The target is an RNA-binding protein from Cytophagales, or possibly one domain of it: MEKFTLQKDEDFIQLNDLMKVLNWVGSGGEAKQIILSEQVTVNGSIEMRVRRKLHSGDKVQWGDLSAEIS

The starting binder is an antibody Fv: VH: EVQLQESGPSLVKPSQTLSLTCSVTGDSVTSAQRSWIRKFPGNKLEYMGYINLNGSTFYHPSLKSRISITRDTSKNQYYLQLNSVTTEDTATYYCASIKKGVWGAGTTVTVSS VL: DIVLTQSPATLSVTPGDSVSLSCRASQSIFSLLHWYQQKSHESPRLLIKYASQSVSGIPSRFSGSGSGTDFTLSINSVETEDFGMYFCQQLLQRLQTFGGGTKLEIK

Structure prediction before any mutation:
Amino acid sequence: MEKFTLQKDEDFIQLNDLMKVLNWVGSGGEAKQIILSEQVTVNGSIEMRVRRKLHSGDKVQWGDLSAEIS
Amino acid sequence: EVQLQESGPSLVKPSQTLSLTCSVTGDSVTSAQRSWIRKFPGNKLEYMGYINLNGSTFYHPSLKSRISITRDTSKNQYYLQLNSVTTEDTATYYCASIKKGVWGAGTTVTVSS
Amino acid sequence: DIVLTQSPATLSVTPGDSVSLSCRASQSIFSLLHWYQQKSHESPRLLIKYASQSVSGIPSRFSGSGSGTDFTLSINSVETEDFGMYFCQQLLQRLQTFGGGTKLEIK
């Protein structure tokens, strides 16, 4: 489980941006395609909103890659 | 360091059930998607399916009627069952966490009378 | 199903040669492709992730390029330990698929 820490002045990070920042994908287009393919879960539920806002405590999973927002 | 190791019989008779175990060390079996892949004679790889973090499964459509992937969190293991095997199921079987590129060493299973 | 077609099936080279291995997808997979090496009696070893990203512990002579449907694994100055099988794998669909492989062998 990777940890992603929000910056001091951020309340959230969008799901597509998180996947790029963690190098799970190489572009926003790749993130979008994976999310829309029902492969990504947030807090155990399939998430299809490409720009889903992720707050502290949220857990994201794509296959065997996972991260927690802190 | 995450390690995966397959175990099970090396010989299974036709029409029987092939049962394999993957032992996971260095990680919880529930912390990643856990896959089974097999390599046929001739080096063809086939993705068989997975069990996800929440326990949901996905199976190759051609295997769906006879495959089962399960896990036991108390033993930190996950399992493959393949029912009604034939000689065409002779292969080297791997457990894997595919997106991380982590594979077990493989176990060769021969289906023969 | 996404079909990955690898070419050539066999590539015979002398150590020191530079080579390129091809993987073509039946539909766009963006950059969602891994390259693996598998030597006899060993498990597959991840060489390149997501078409072009390096993997820790892999020699820099291995590199990947391409996106969409056409992908290339390049090996600059092949070494004797590089001989073996090479596979590509797509990660776009839940039903993940592999190429048929390229055997890299000594001339």

The heavy chain's loops meet the target around Gln61, Trp62, Gly63, Asp64 and Leu65, while the light chain's reach Trp24, Trp62, Gln39 and a helix bearing Glu30, Gln33 and Ile34. Binder residues are marked HC or LC and numbered sequentially along each chain; unmarked residues are the target's. All structures and binding effects here are model predictions, not experimental findings. The baseline is the best design so far.

The first variant combines HC Ser31Gly, HC Ile98Thr, HC Lys100Gln and LC Tyr50His. HC Ser31 grazes Ser66, HC Ile98 and HC Lys100 hydrogen-bond to Asp64, HC Lys100 also lies against Leu65, and LC Tyr50 rests on Trp24 and Trp62. Carrying these substitutions, the binder is predicted to bind less well than the baseline. No reliable pose emerges, so the cause is unclear.

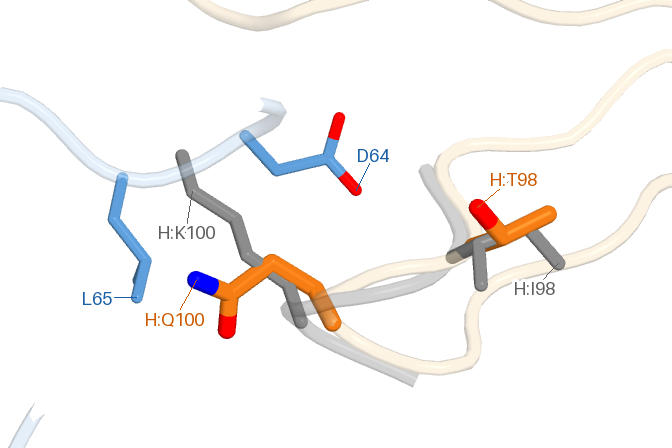
HC Lys100Gln and HC Ile98Thr near Asp64 and Leu65, with old side chains gray, new ones orange and target residues blue. The close-ups each come from a single predicted structure, whose polar contacts are dashed; only those that persist from model to model count as bonds in the text.

HC Ser97Pro changes a CDR-H3 residue at the edge of Asp64. The prediction is worse than the baseline's, and the placement is uncertain. Proline removes a backbone NH and restricts the chain, which may distort the adjacent residues that hold Asp64.

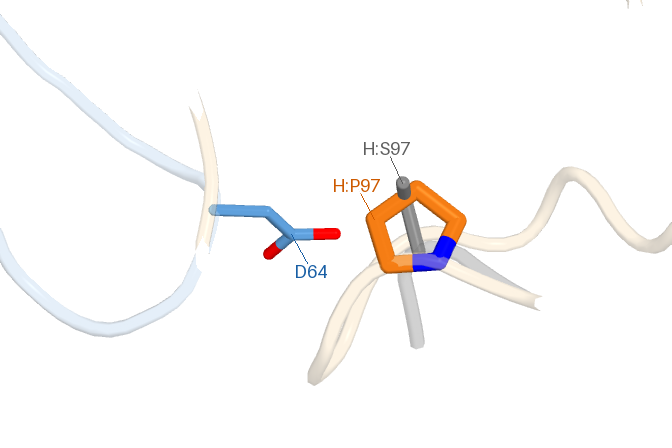
HC Ser97Pro near Asp64, with the variant laid onto the baseline's pose.

HC Ile98Leu alters a residue whose backbone bonds to Asp64, and LC Gln96Phe one with no steady target contact. The variant is predicted to lower affinity. Without a dependable structure, neither substitution can be singled out.

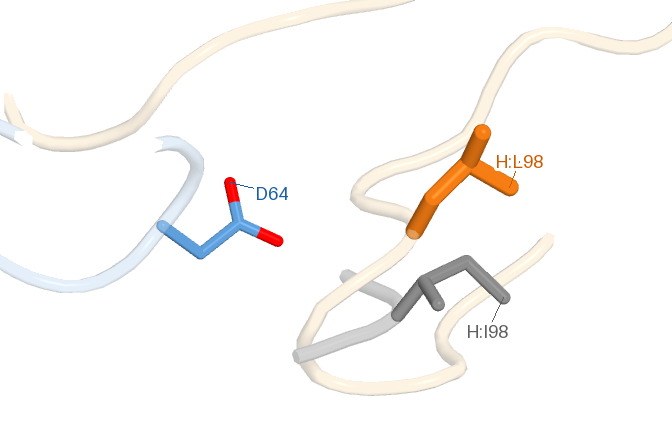
HC Ile98Leu beside Asp64.

HC Leu53Tyr replaces a CDR-H2 side chain resting on Gln61, while HC Ser97Asn revisits the fringe of Asp64. Modelled binding is impaired, and the complex is poorly defined. Both replacements are larger, so crowding is one possibility.

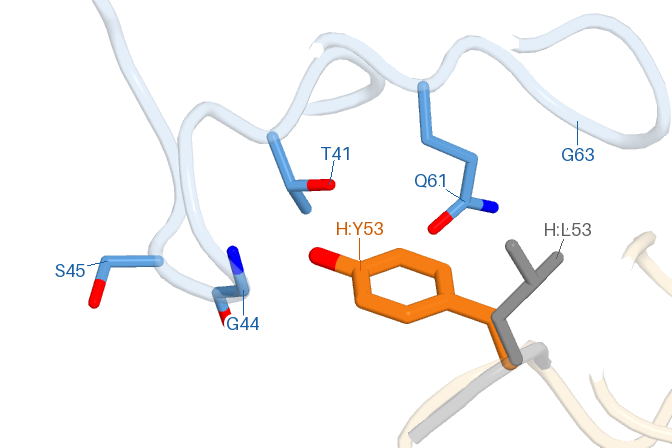
HC Leu53Tyr near Thr41, Gly44, Ser45, Gln61 and Gly63, overlaid on the baseline's pose.

HC Leu53Thr changes the same neighbor of Gln61, and LC Tyr50His shrinks the ring lying against Trp24 and Trp62. The prediction is better, and this variant becomes the baseline. HC Thr53 keeps its packing and adds a hydrogen bond to Gln61. LC His50 leaves Trp62 but stays against Trp24 and bonds to its backbone. Elsewhere, the backbones of HC Gln33 and Gly63 pair, while LC Ser31 loses a bond to Glu30. The new polar contacts may explain the gain, though the substitutions share the credit.

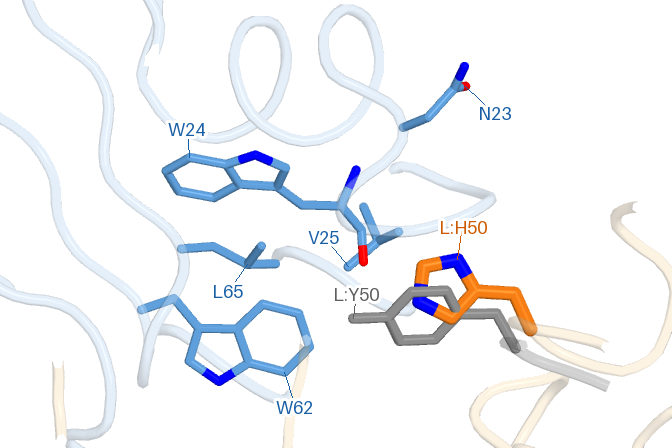
LC Tyr50His among Asn23, Trp24, Val25, Trp62 and Leu65.

HC Asn52Ala removes an amide bonded to Gln61, and HC Ile98Val trims a residue bonded to Asp64. The variant is predicted to roughly preserve affinity, and the baseline stands. HC Ala52 has no steady contact and HC Thr53 loses its bond to Gln61, but the HC Ser31 backbone gains one, perhaps compensating. HC Val98 still holds Asp64, as a backbone bond needs no particular side chain.

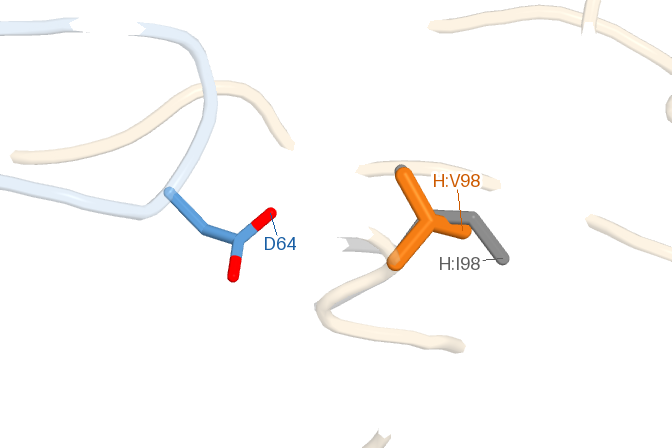
HC Ile98Val beside Asp64.

HC Lys99Val changes a residue that lies along Trp62, Asp64 and Leu65 and bonds to Asp64 through its backbone. LC Leu32Asp accompanies it, replacing a contact with Glu30 and Ile34. Predicted binding is severely impaired, with no trustworthy pose. Valine may lack the necessary reach, and aspartate would probably sit poorly between an acid and a hydrophobic side chain.

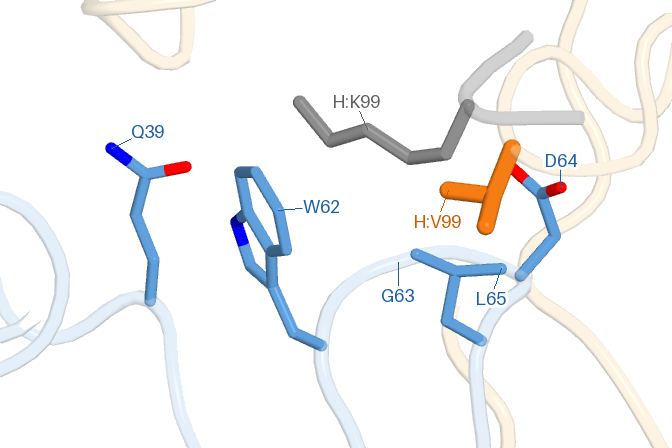
HC Lys99Val near Gln39, Trp62, Gly63, Asp64 and Leu65, superposed on the baseline's pose.

The next variant carries HC Thr53Ser, HC Ser97Thr, LC Leu32Trp and LC Arg94Pro. The original residues touch, respectively, Gln61, Asp64, Glu30 with Ile34, and Gln39. The prediction is worse, and the binder's position is unresolved. Tryptophan could crowd the helix, or proline could reshape CDR-L3, but neither is tested alone.

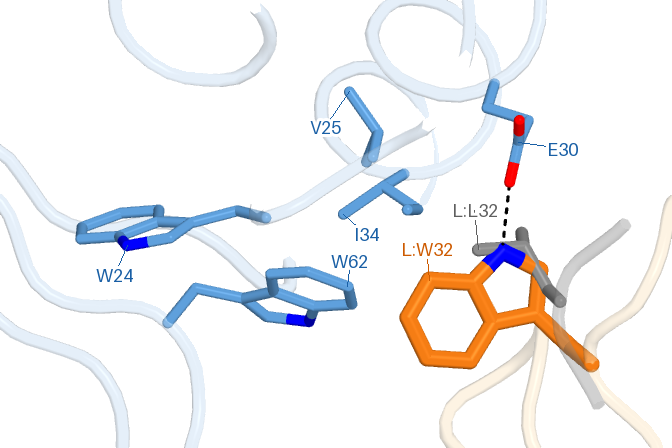
LC Leu32Trp among Trp24, Val25, Glu30, Ile34 and Trp62.

HC Asn54Arg replaces an amide that hydrogen-bonds to the Gly44 backbone. This substitution is predicted to lower affinity sharply, and it yields no credible complex. A short polar side chain probably matches the distance to this target loop, where a longer one overshoots.

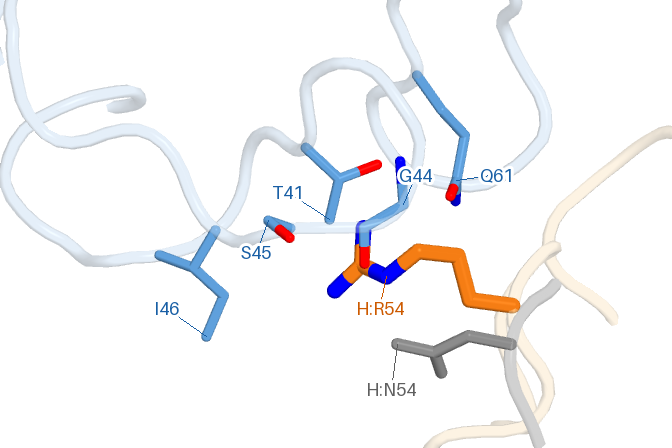
HC Asn54Arg near Thr41, Gly44, Ser45, Ile46 and Gln61, placed on the baseline's pose.

HC Asn52Met and HC Thr53Leu replace residues bonded to Gln61. With them come HC Ile98Leu and HC Lys99Gln, whose original residues bond to Asp64, the lysine also lying against Trp62 and Leu65. The binder is predicted to be greatly improved in binding, and it becomes the baseline. HC Met52 reaches Ile46, and the restored HC Leu53 rests on Gln61. HC Leu98 adds packing on Trp62 and Gly63, while HC Gln99 bonds to the backbones of Trp62 and Asp64; both keep their own backbone bonds to Asp64. Added nonpolar contact and an amide suited to exposed backbone plausibly contribute, but their shares cannot be separated.

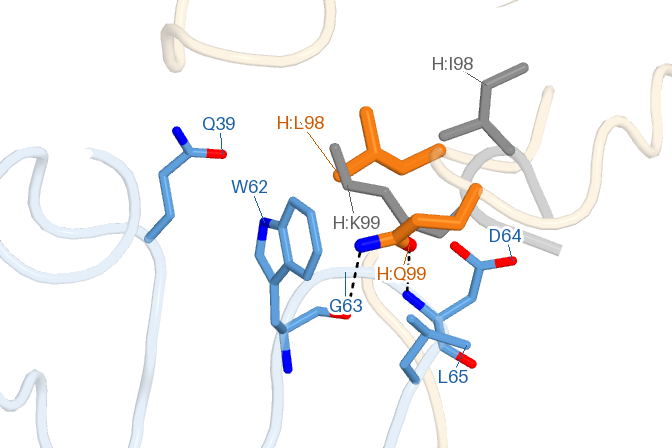
HC Lys99Gln and HC Ile98Leu near Gln39, Trp62, Gly63, Asp64 and Leu65.

HC Ser31Val and HC Ser97Ile enlarge residues that only brush Gln61 and Asp64, respectively. The prediction is far worse. HC Val31 gains a backbone bond to Gln61 and HC Ile97 presses on Asp64, but HC Leu98 loses its hold on Trp62, Gly63 and Asp64. The branched side chains may buy peripheral contacts by displacing a central one.

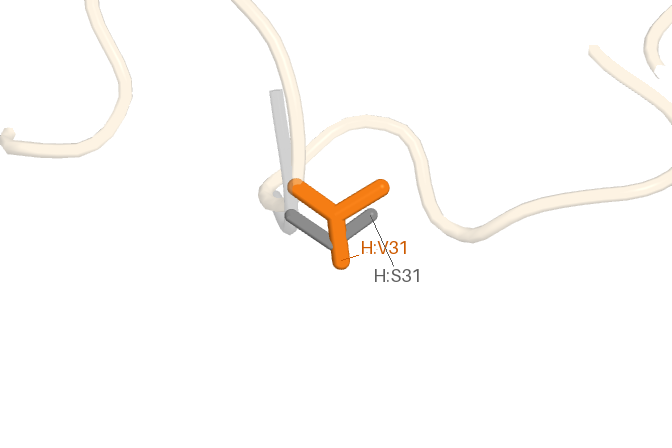
HC Ser31Val, with no target residue close enough to be drawn.

HC Lys100Arg changes a residue against Asp64. LC Arg94Asn changes one that bonds to the Ser37 backbone, lies along Ser37 to Gln39 and forms a salt bridge with Glu38. The variant is predicted to be strongly affinity-lowering. HC Arg100 gains a salt bridge with Asp64, and LC Asn94 bonds to Ser37 and Gln39. However, the Glu38 bridge disappears, along with HC Asn54's bond to Gly44 and HC Leu98's packing. These losses apparently outweigh the new charge pair.

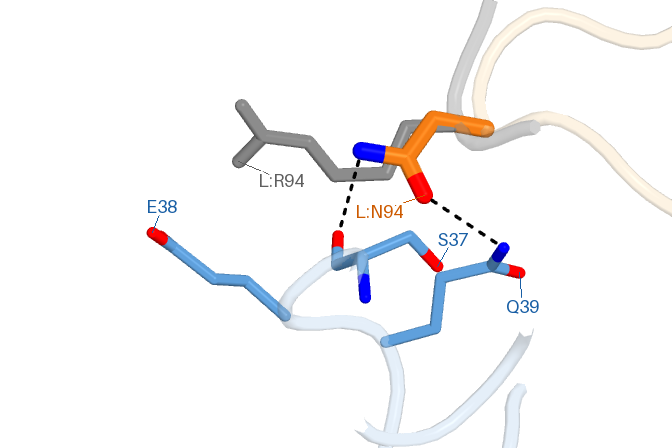
LC Arg94Asn beside Ser37, Glu38 and Gln39.

LC Gln96Phe, now alone, replaces a CDR-L3 residue that just grazes Gln39. Predicted binding improves, making this the baseline. LC Phe96 lies against Gln39, the LC Leu91 backbone gains a bond to that residue, and LC His50 now meets Trp62, although HC Leu98 leaves it. The ring probably fills space and settles the loop against Gln39. This substitution and HC Ile98Leu fared worse together in the starting design, so their value seems to depend on the surrounding residues.

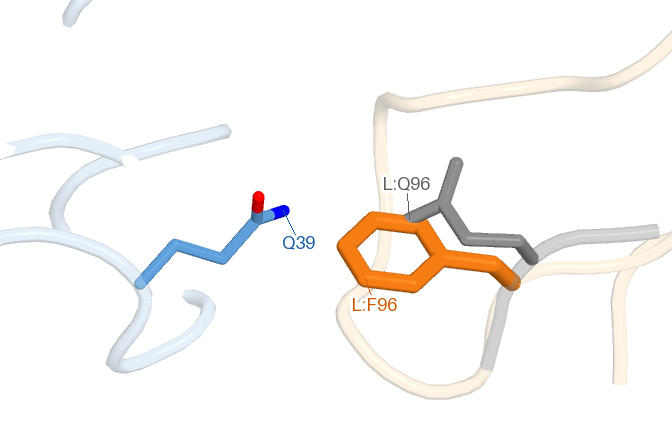
LC Gln96Phe beside Gln39.

Another variant combines HC Asn54Gln, LC Phe30Leu, LC Gln93Thr and LC Arg94His. HC Asn54 bonds to Gly44, LC Phe30 covers Gly29, Glu30 and Gln33, LC Gln93 skims Ser37 and Gln39, and LC Arg94 pairs with Glu38. The prediction is far worse, with no settled binding geometry. Lengthening HC Asn54 and removing LC Arg94 both echo earlier setbacks, but either cause remains conjecture.

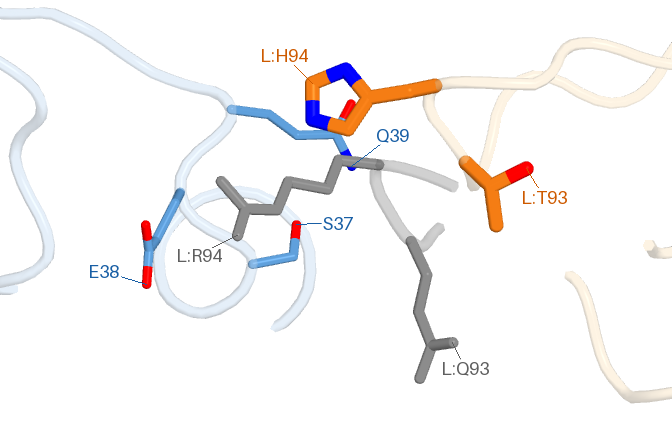
LC Arg94His and LC Gln93Thr near Ser37, Glu38 and Gln39.

HC Leu98Thr, LC Ser31Arg, LC Leu91Phe and LC Phe96Trp replace residues that touch, respectively, Gly63 with Asp64, Glu30, Gln39 with Trp62, and Gln39. The variant is predicted to reduce affinity greatly. HC Thr98 keeps its backbone bond but no longer covers Gly63, and LC Arg31 scarcely meets Glu30 despite their opposite charges. LC Phe91 retains the old contacts, while LC Trp96 trades packing on Gln39 for a hydrogen bond. HC Gln99 and LC His50 both lose contact with Trp62, suggesting that the larger residues disturb the fit.

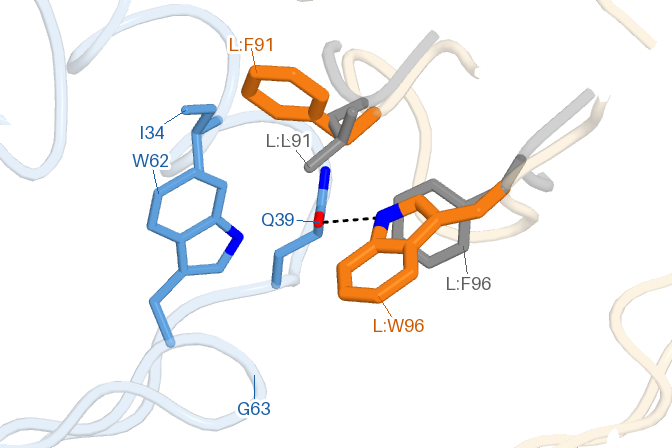
LC Leu91Phe and LC Phe96Trp near Ile34, Gln39, Trp62 and Gly63.

The best design carries HC Asn52Met, HC Ile98Leu, HC Lys99Gln, LC Tyr50His and LC Gln96Phe. It has a confidently modelled interface and is predicted to bind far better than the starting binder.

Its sequence is: VH: EVQLQESGPSLVKPSQTLSLTCSVTGDSVTSAQRSWIRKFPGNKLEYMGYIMLNGSTFYHPSLKSRISITRDTSKNQYYLQLNSVTTEDTATYYCASLQKGVWGAGTTVTVSS VL: DIVLTQSPATLSVTPGDSVSLSCRASQSIFSLLHWYQQKSHESPRLLIKHASQSVSGIPSRFSGSGSGTDFTLSINSVETEDFGMYFCQQLLQRLFTFGGGTKLEIK

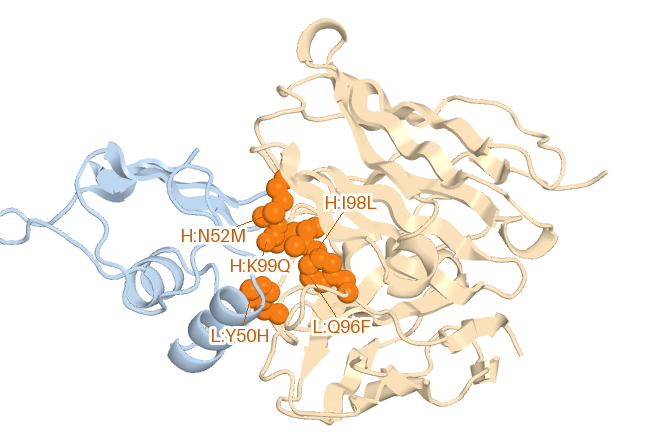
The final complex, with the target pale blue, the binder pale orange and side chains that differ from the start as orange spheres.

The predictions favor a CDR-H3 whose backbone holds Asp64 through HC Leu98, HC Gln99 and HC Lys100, with leucine covering Gly63 and glutamine bonding to the target's backbone. Beside it, they favor a short amide at HC 54 facing Gly44, while Gln61 accepts either leucine or threonine at HC 53. On the light chain, the preferred arrangement has nonpolar LC Phe30 and LC Leu32 on the helix, LC His50 at Trp62, positive LC Arg94 at Glu38, and LC Phe96 against Gln39, which also bonds to the CDR-L3 backbone.

The clearest changes to avoid are proline at HC 97 and arginine at HC 54. With less certainty, since they came in combinations, the predictions also discourage enlarging HC Ser97 and replacing LC Leu32 or LC Arg94. A new hydrogen bond or salt bridge appears to be a poor trade when it loosens the hold on Trp62, Gly63 and Asp64.